The target is the membrane-bound lysozyme inhibitor of c-type lysozyme from Qipengyuania.

Target sequence: MRLPLAILGLIGLSAIAAPAQATGGFLCKTATGPQIEIALGFGHVPGAPLVGHRLRVDGKLIASHAPQWWLDDKEMRLELTSPDAMKSLLVMRTKRVGYYYDGQVEYDGRTRWVRCKGS

Starting minibinder sequence: NNFDEDDFLEALKGYKTPDSQKEFIKTLLSELVDLLREIESKGSASEEDKQDARDLIFMITEAMKRFGISEEEFEELLEEAAA

The predicted pose of the binder on its target:
Amino acid sequence: MRLPLAILGLIGLSAIAAPAQATGGFLCKTATGPQIEIALGFGHVPGAPLVGHRLRVDGKLIASHAPQWWLDDKEMRLELTSPDAMKSLLVMRTKRVGYYYDGQVEYDGRTRWVRCKGS
Amino acid sequence: NNFDEDDFLEALKGYKTPDSQKEFIKTLLSELVDLLREIESKGSASEEDKQDARDLIFMITEAMKRFGISEEEFEELLEEAAA
């Protein structure tokens, strides 16, 4: 009869760290058309770096570069440019409203209400 | 899907200060003004334009009722949005 030392091995079986995805996801949508959809991924570290973005207008993917962004517990802001950074395409300024970030998006010379929901 | 009335009505609950409420309504009024100017410029309204106008009017009307925006306040917001 033996007390197995396998009890010490149980610690190793639980060692899988399940790091949360390093990005915080937001999906931002306008209420009326043309439908603007912005998907954003922010890192879960101080400074909340933008690690991914995607712009769709009426379902079409629009290539863009994101030279400026900001996310904290009070506001989220974003600027998108053409891929060569020569033209501003979109500016979004939102403030936290409950569990959302709501505000305005300027695109193609128009300003429209936008709501960002976390994923 | 597109416009969801239940999601919109729930959204209004998050606007708790007069400034946030007025900014929300002004943003929608600016959208409506821009849409109407576009329709005038092209001489006709598409079916999408008509649906967008209906949705904007619904959102503005419900926001005014819920936030208790006076007629005087509405006129000020409209003037700002149309500038």

All structures and binding effects described here are computed, and none has been measured.

## Candidate 1: T27D

What does a negative charge do at position 27, in the binder's second helix? T27D is predicted to be damaging. Neither this candidate nor the starting design can be placed reliably on the target, so contacts offer no explanation. The starting design remains the current lead.

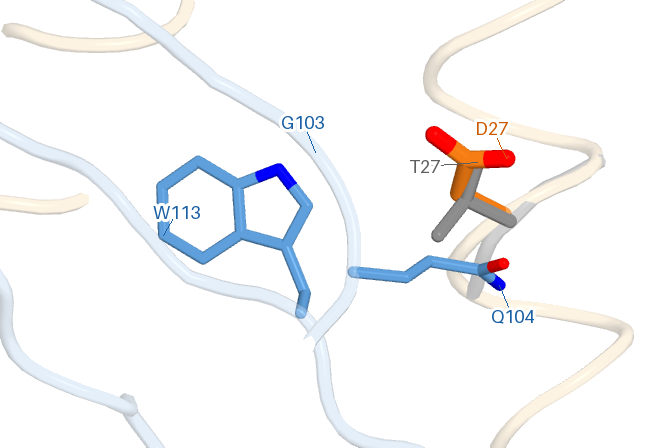
T27D near target G103, Q104 and W113, with the old binder laid onto the new pose, the old side chain gray, the new one orange and target residues blue. Only one of the repeated predictions is pictured each time, with dashes for its possible hydrogen bonds; the discussion ignores those that don't recur across predictions.

## Candidate 2: T27N

How does a neutral amide fare at the same position? With T27N, predicted binding is weaker. The binding arrangement is again too uncertain to show why, and T27 stays.

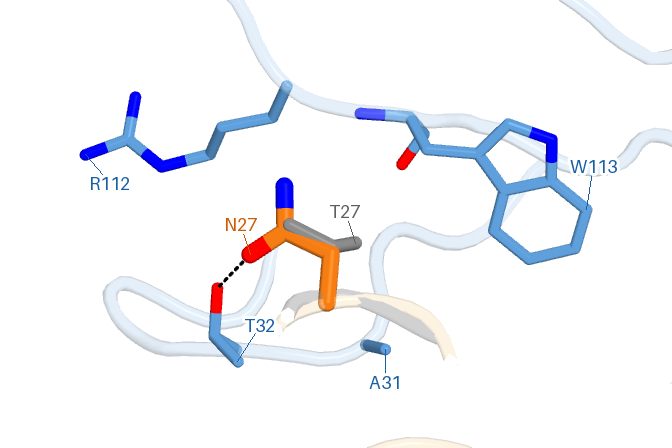
T27N with target A31, T32, R112 and W113, the old binder overlaid on the new pose.

## Candidate 3: D34V

What if an acid farther along the second helix becomes hydrophobic? D34V is predicted to be tolerated, with no clear gain, and is not kept. Without a dependable model of either complex, this says little about what the position needs.

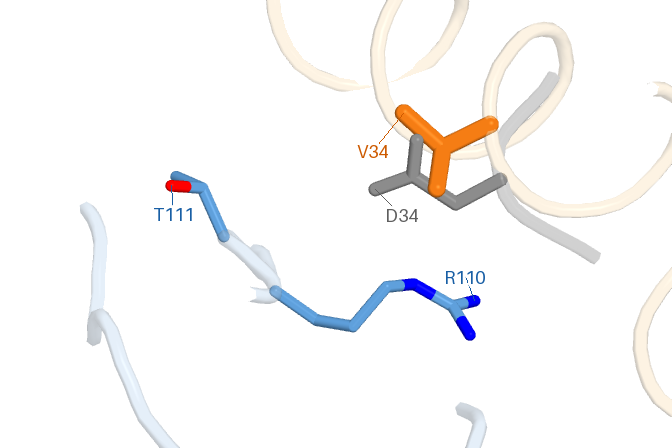
D34V beside target R110 and T111.

## Candidate 4: M59Y

How does an aromatic ring compare with methionine in the third helix? M59Y leaves predicted binding about the same. The binder still has no well-defined place on the target, and the current lead is unchanged.

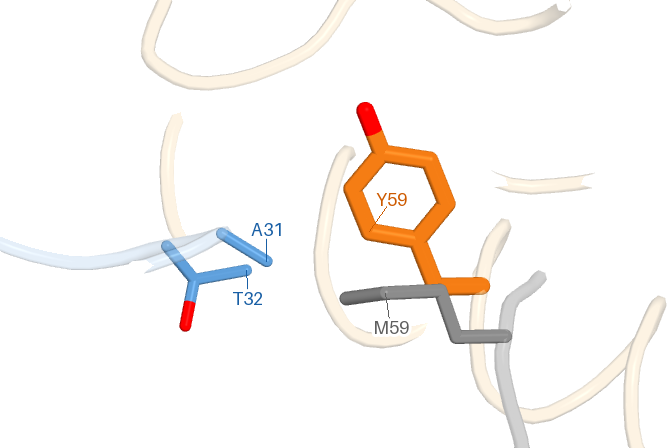
M59Y beside target A31 and T32.

## Candidate 5: F24L

What happens when leucine replaces a phenylalanine in the second helix? F24L is predicted to stabilize the complex greatly. The binder now takes a well-defined position, with its L24 against target W113. Leucine is hydrophobic but smaller than phenylalanine, so it probably fits beside the tryptophan where a rigid ring cannot. This candidate becomes the current lead.

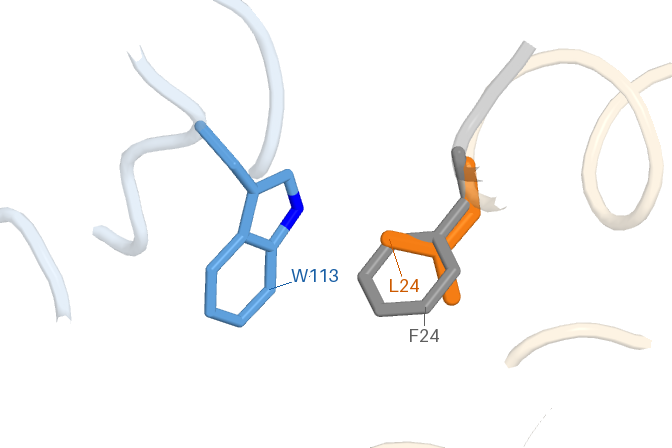
F24L next to target W113.

## Candidate 6: D34Q

What does a longer, uncharged side chain do at binder position 34? The modelled interaction gets weaker with D34Q. Glutamine rests against target R110 as aspartate does, while binder F3 loses contact with target A31. Removing a negative charge near arginine may be the cost; D34V shows no such penalty, but in a binder with no settled placement. D34 stays.

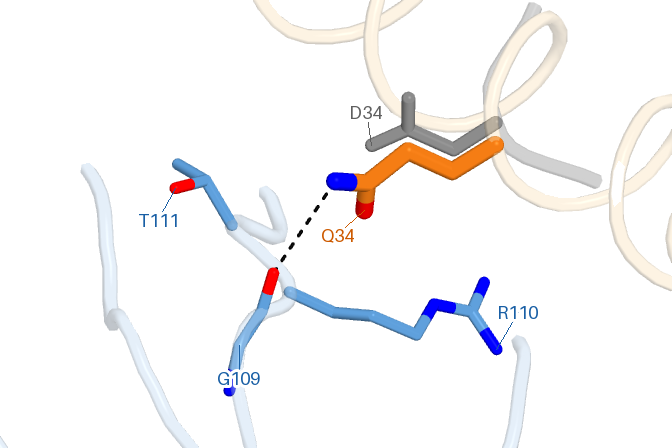
D34Q with target G109, R110 and T111.

## Candidate 7: L28M

How does methionine compare with leucine at position 28 of the second helix? L28M is predicted to destabilize the complex. Binder L28 lies against target W113, whereas M28 makes no lasting target contact. The branched leucine likely fills this space better than a flexible chain, and it is retained.

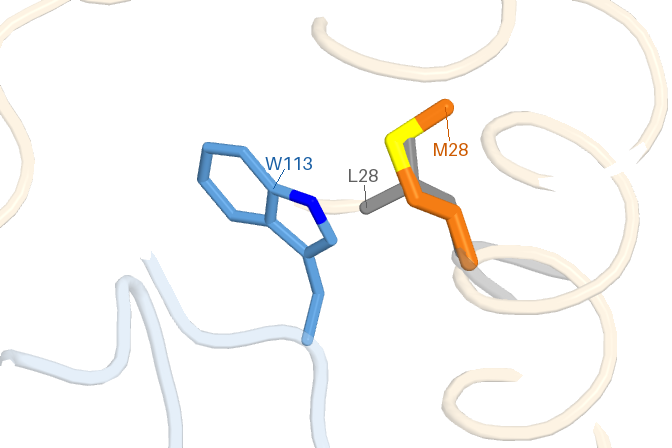
L28M next to target W113.

## Candidate 8: S30K

What if a serine in the second helix becomes lysine? Predicted binding is much stronger with S30K. Binder S30 has no consistent partner, but K30 reaches target T111. Binder D34 also trades its packing against target R110 for a hydrogen bond to the T111 backbone. Lysine's length plausibly extends the interface along this strand, and both new contacts may contribute. The current lead is now F24L+S30K.

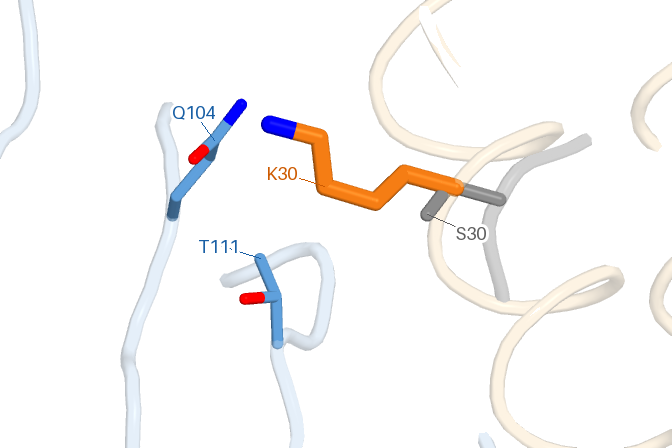
S30K with target Q104 and T111.

## Candidate 9: L24F

With K30 in place, what does phenylalanine do back at binder position 24? L24F is predicted to be severely damaging. The current lead holds L24 against target W113, while this candidate can no longer be positioned reliably. That supports the idea of a space too tight for a ring. L24 stays.

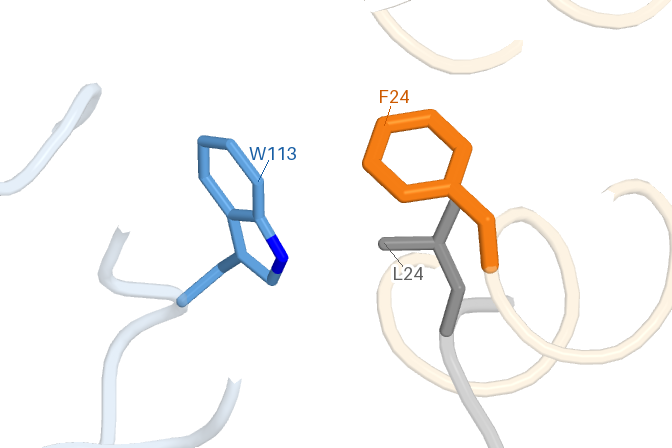
L24F beside target W113.

## Candidate 10: F8V

What is the effect of a smaller hydrophobic residue in the first helix? With F8V, the modelled interaction gets far weaker. Binder F8 touches target W113, and V8 has no stable target contact. Binder E23 loses its salt bridge to target K95, and binder D34 its bond to the target T111 backbone.

Binder F3 and M59 gain contact with target W113, and F3 with target R115, but these apparently cannot make up for the losses. F8 is kept.

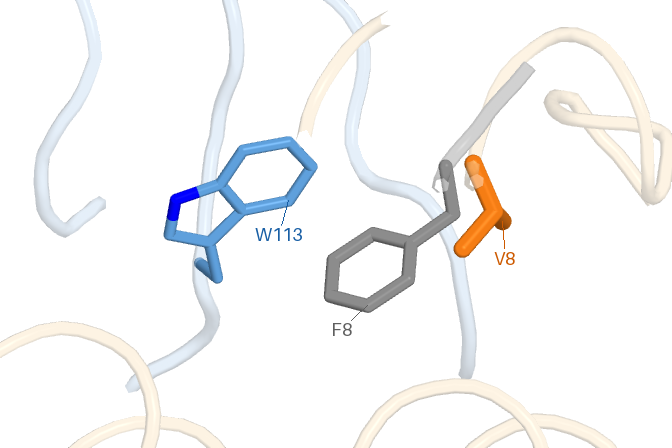
F8V next to target W113.

## Candidate 11: F8Y

What if that ring gains a hydroxyl instead? F8Y is predicted to destabilize the complex sharply. Binder Y8 still meets target W113, and binder M59 joins it, but the bond from binder D34 to the target T111 backbone disappears. The polar hydroxyl may sit poorly in hydrophobic surroundings and shift the binder. The change is dropped.

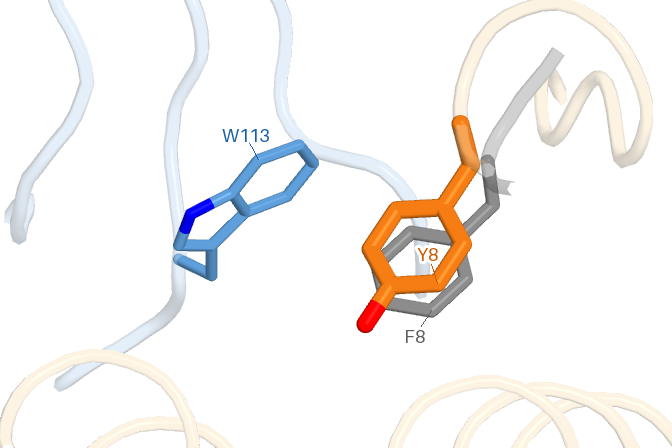
F8Y next to target W113.

## Candidate 12: D55S

How does serine fare in place of an aspartate in the third helix? Predicted binding is much weaker with D55S. Both side chains only graze target T32, so the local contacts do not explain the result. Binder D34 loses its bond to the target T111 backbone, which may signal an indirect effect. D55 stays.

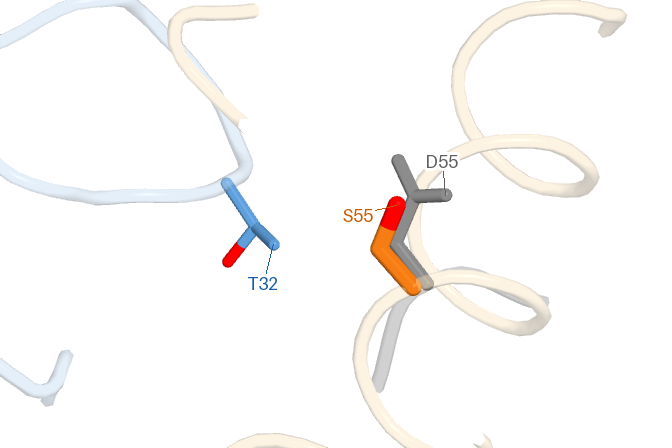
D55S near target T32.

## Candidate 13: E31R

What does reversing the charge do at position 31 of the second helix? E31R is predicted to be highly damaging. Binder E31 hydrogen-bonds to target T32 and the W113 backbone, and lies along target R112. With R31, no reliable complex emerges. A larger, positive side chain may crowd the site and repel R112. The current lead keeps E31.

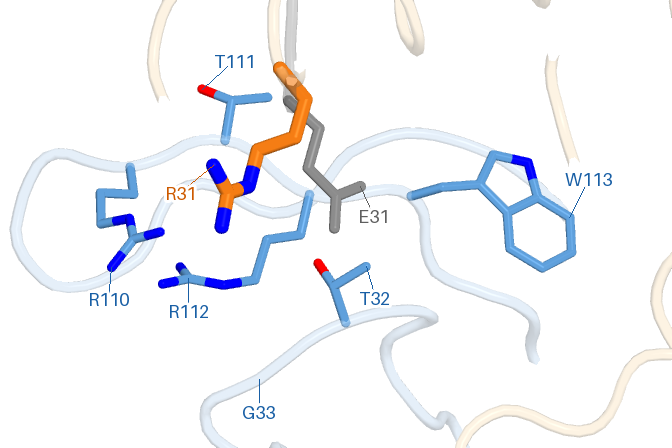
E31R among target T32, G33, R110, T111, R112 and W113.

## Candidate 14: M59Y

How does tyrosine at binder position 59 fare in the current lead? This time M59Y makes the modelled interaction weaker. Binder M59 sits against target A31, while Y59 only brushes A31 and T32. Binder F3 gains contact with target W113, but binder E23 loses its salt bridge to target K95. The ring probably fits less well, a cost that the starting design's uncertain placement could have hidden. M59 stays.

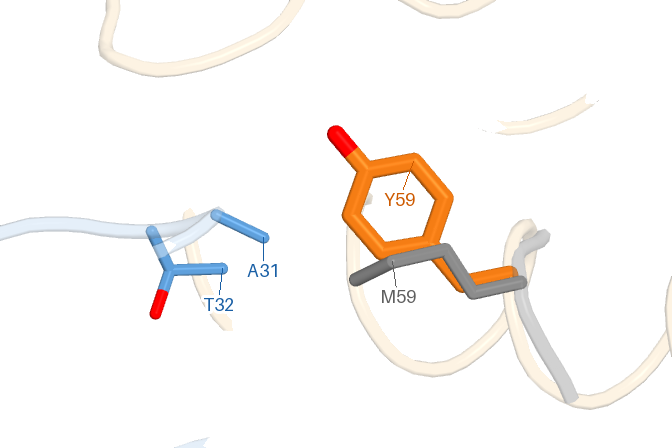
M59Y with target A31 and T32.

## Candidate 15: E31Y

What about an uncharged aromatic residue at binder position 31? Predicted binding is far weaker with E31Y. Tyrosine lies against target T111 and R112 without glutamate's hydrogen bonds, and binder D34 loses its bond to the T111 backbone. As with arginine, bulk may keep the helix from seating closely. The change is not kept.

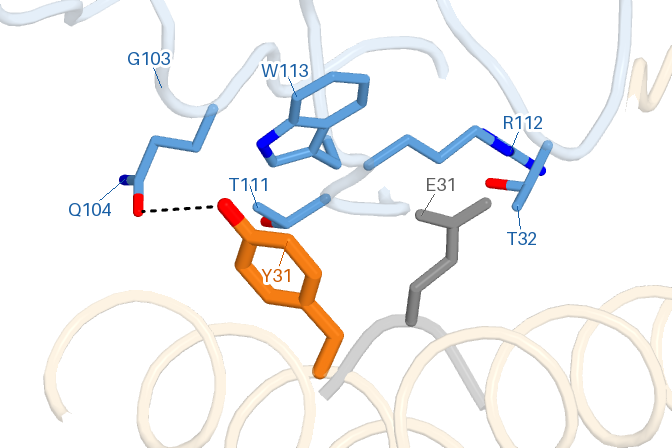
E31Y among target T32, G103, Q104, T111, R112 and W113.

## Candidate 16: Y15V

What happens when valine replaces the tyrosine in the loop after the first helix? Y15V is predicted to destabilize the complex greatly. Binder Y15 rests on target V97 and D102 and hydrogen-bonds to D102 and W113, while V15 holds none of these contacts.

The binder's D7 backbone gains a hydrogen bond to target R115, but binder E23, L28 and D34 lose their links to target K95, W113 and T111, respectively. Tyrosine's ring and hydroxyl appear to anchor the wider interface, and Y15 stays.

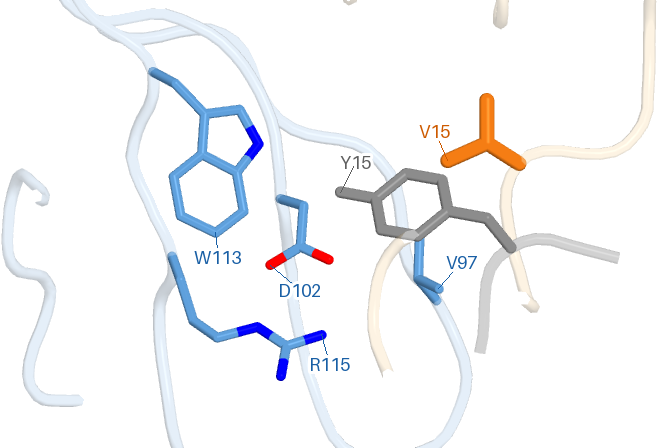
Y15V with target V97, D102, W113 and R115.

## Candidate 17: E31D

How does a shorter acid behave at binder position 31? E31D is predicted to be damaging. Binder D31 keeps the hydrogen bond to target T32 and touches target T111 and R112, but lacks the bond to the W113 backbone. The shorter chain may leave its charged group poorly satisfied within the interface, though the contacts do not establish the cause. E31 remains.

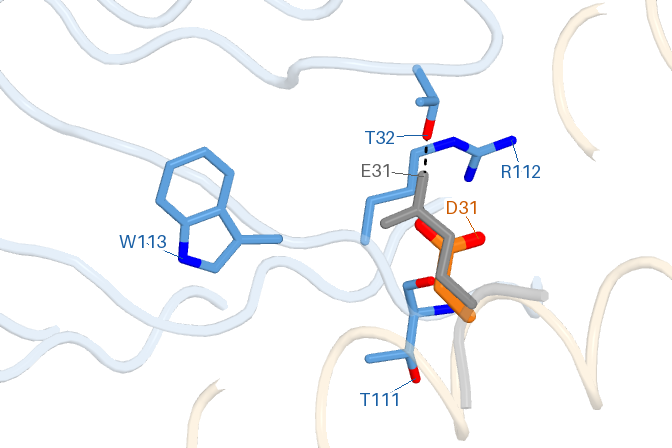
E31D with target T32, T111, R112 and W113.

## Candidate 18: G14D

What does an acid do in place of the glycine ending the first helix? G14D is predicted to be advantageous. Binder G14 only skims target V97, whereas D14 meets target Y100 and forms a salt bridge with target R115. Binder M59 also gains contact with target W113. Pairing with the positive arginine is a likely source of the gain. The current lead becomes G14D+F24L+S30K.

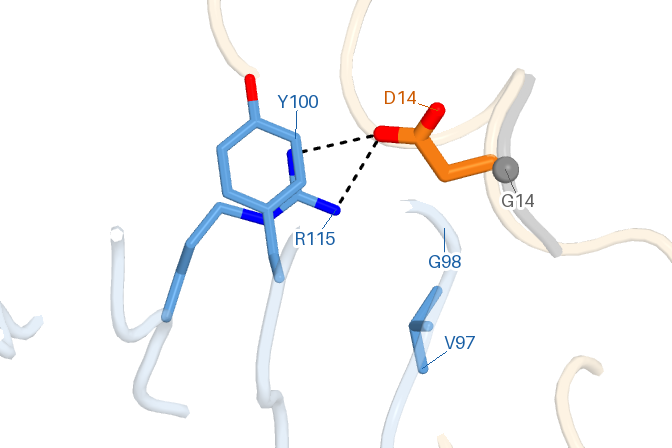
G14D with target V97, G98, Y100 and R115.

## Candidate 19: E31A

What if binder position 31 is cut back to a methyl group? E31A is predicted to be tolerated, with binding about unchanged. Alanine gives up the hydrogen bonds to target T32 and W113 and only lightly contacts target T111 and R112. Binder T27 loses its hydrogen bond to target Q104, while binder D52 gains a salt bridge with target R110.

The new bridge may compensate, or glutamate's bonds may only just repay the cost of taking its charge out of water. Either way, the other replacements here probably suffer more from bulk or misplaced charge than from missing bonds, although they were tried without G14D. The current lead keeps E31.

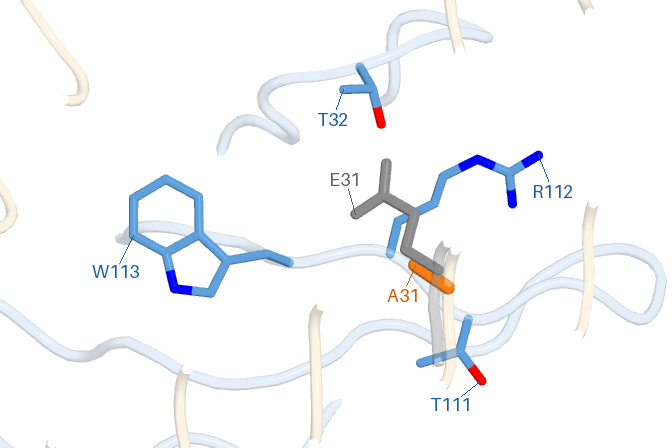
E31A with target T32, T111, R112 and W113.

## What this target wants

The best design overall is G14D+F24L+S30K, with a confidently modelled interface and far stronger predicted binding than the start.

Final sequence: NNFDEDDFLEALKDYKTPDSQKELIKTLLKELVDLLREIESKGSASEEDKQDARDLIFMITEAMKRFGISEEEFEELLEEAAA

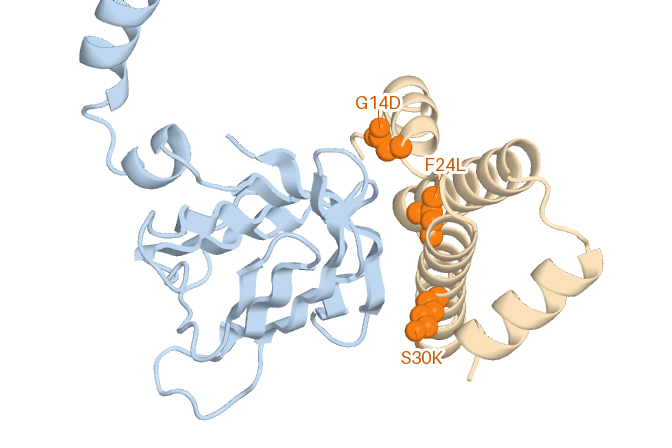
The final complex, with the target pale blue, the binder pale orange and the side chains changed by G14D+F24L+S30K as orange spheres.

The predictions favor a closely fitted hydrophobic cluster around target W113. The binder supplies phenylalanine at 8, leucines at 24 and 28, and methionine at 59. Binder T27 joins the cluster and hydrogen-bonds to target Q104. Alongside it, the predictions favor tyrosine at binder position 15, for packing and hydrogen bonds around target V97, D102 and W113, and aspartate at 14, facing target R115.

Along the target strand from R110 to R112, the favored binder residues are mostly polar: lysine at 30 and aspartate at 34 both engage target T111, and position 31 accepts glutamate or alanine. In the final model, binder L35 and E38 also meet target R110, and binder F3, L56 and D52 meet target loop residues A31, T32 and G33, respectively, though no candidate tests these positions.

The predictions argue against phenylalanine at binder position 24, methionine at 28, valine or tyrosine at 8, valine at 15 and tyrosine at 59. They also disfavor arginine, tyrosine or aspartate at 31, glutamine at 34 and, for less clear reasons, serine at 55 and aspartate or asparagine at 27. Around target W113 especially, they favor side chains of matching size and shape over hydrophobicity alone.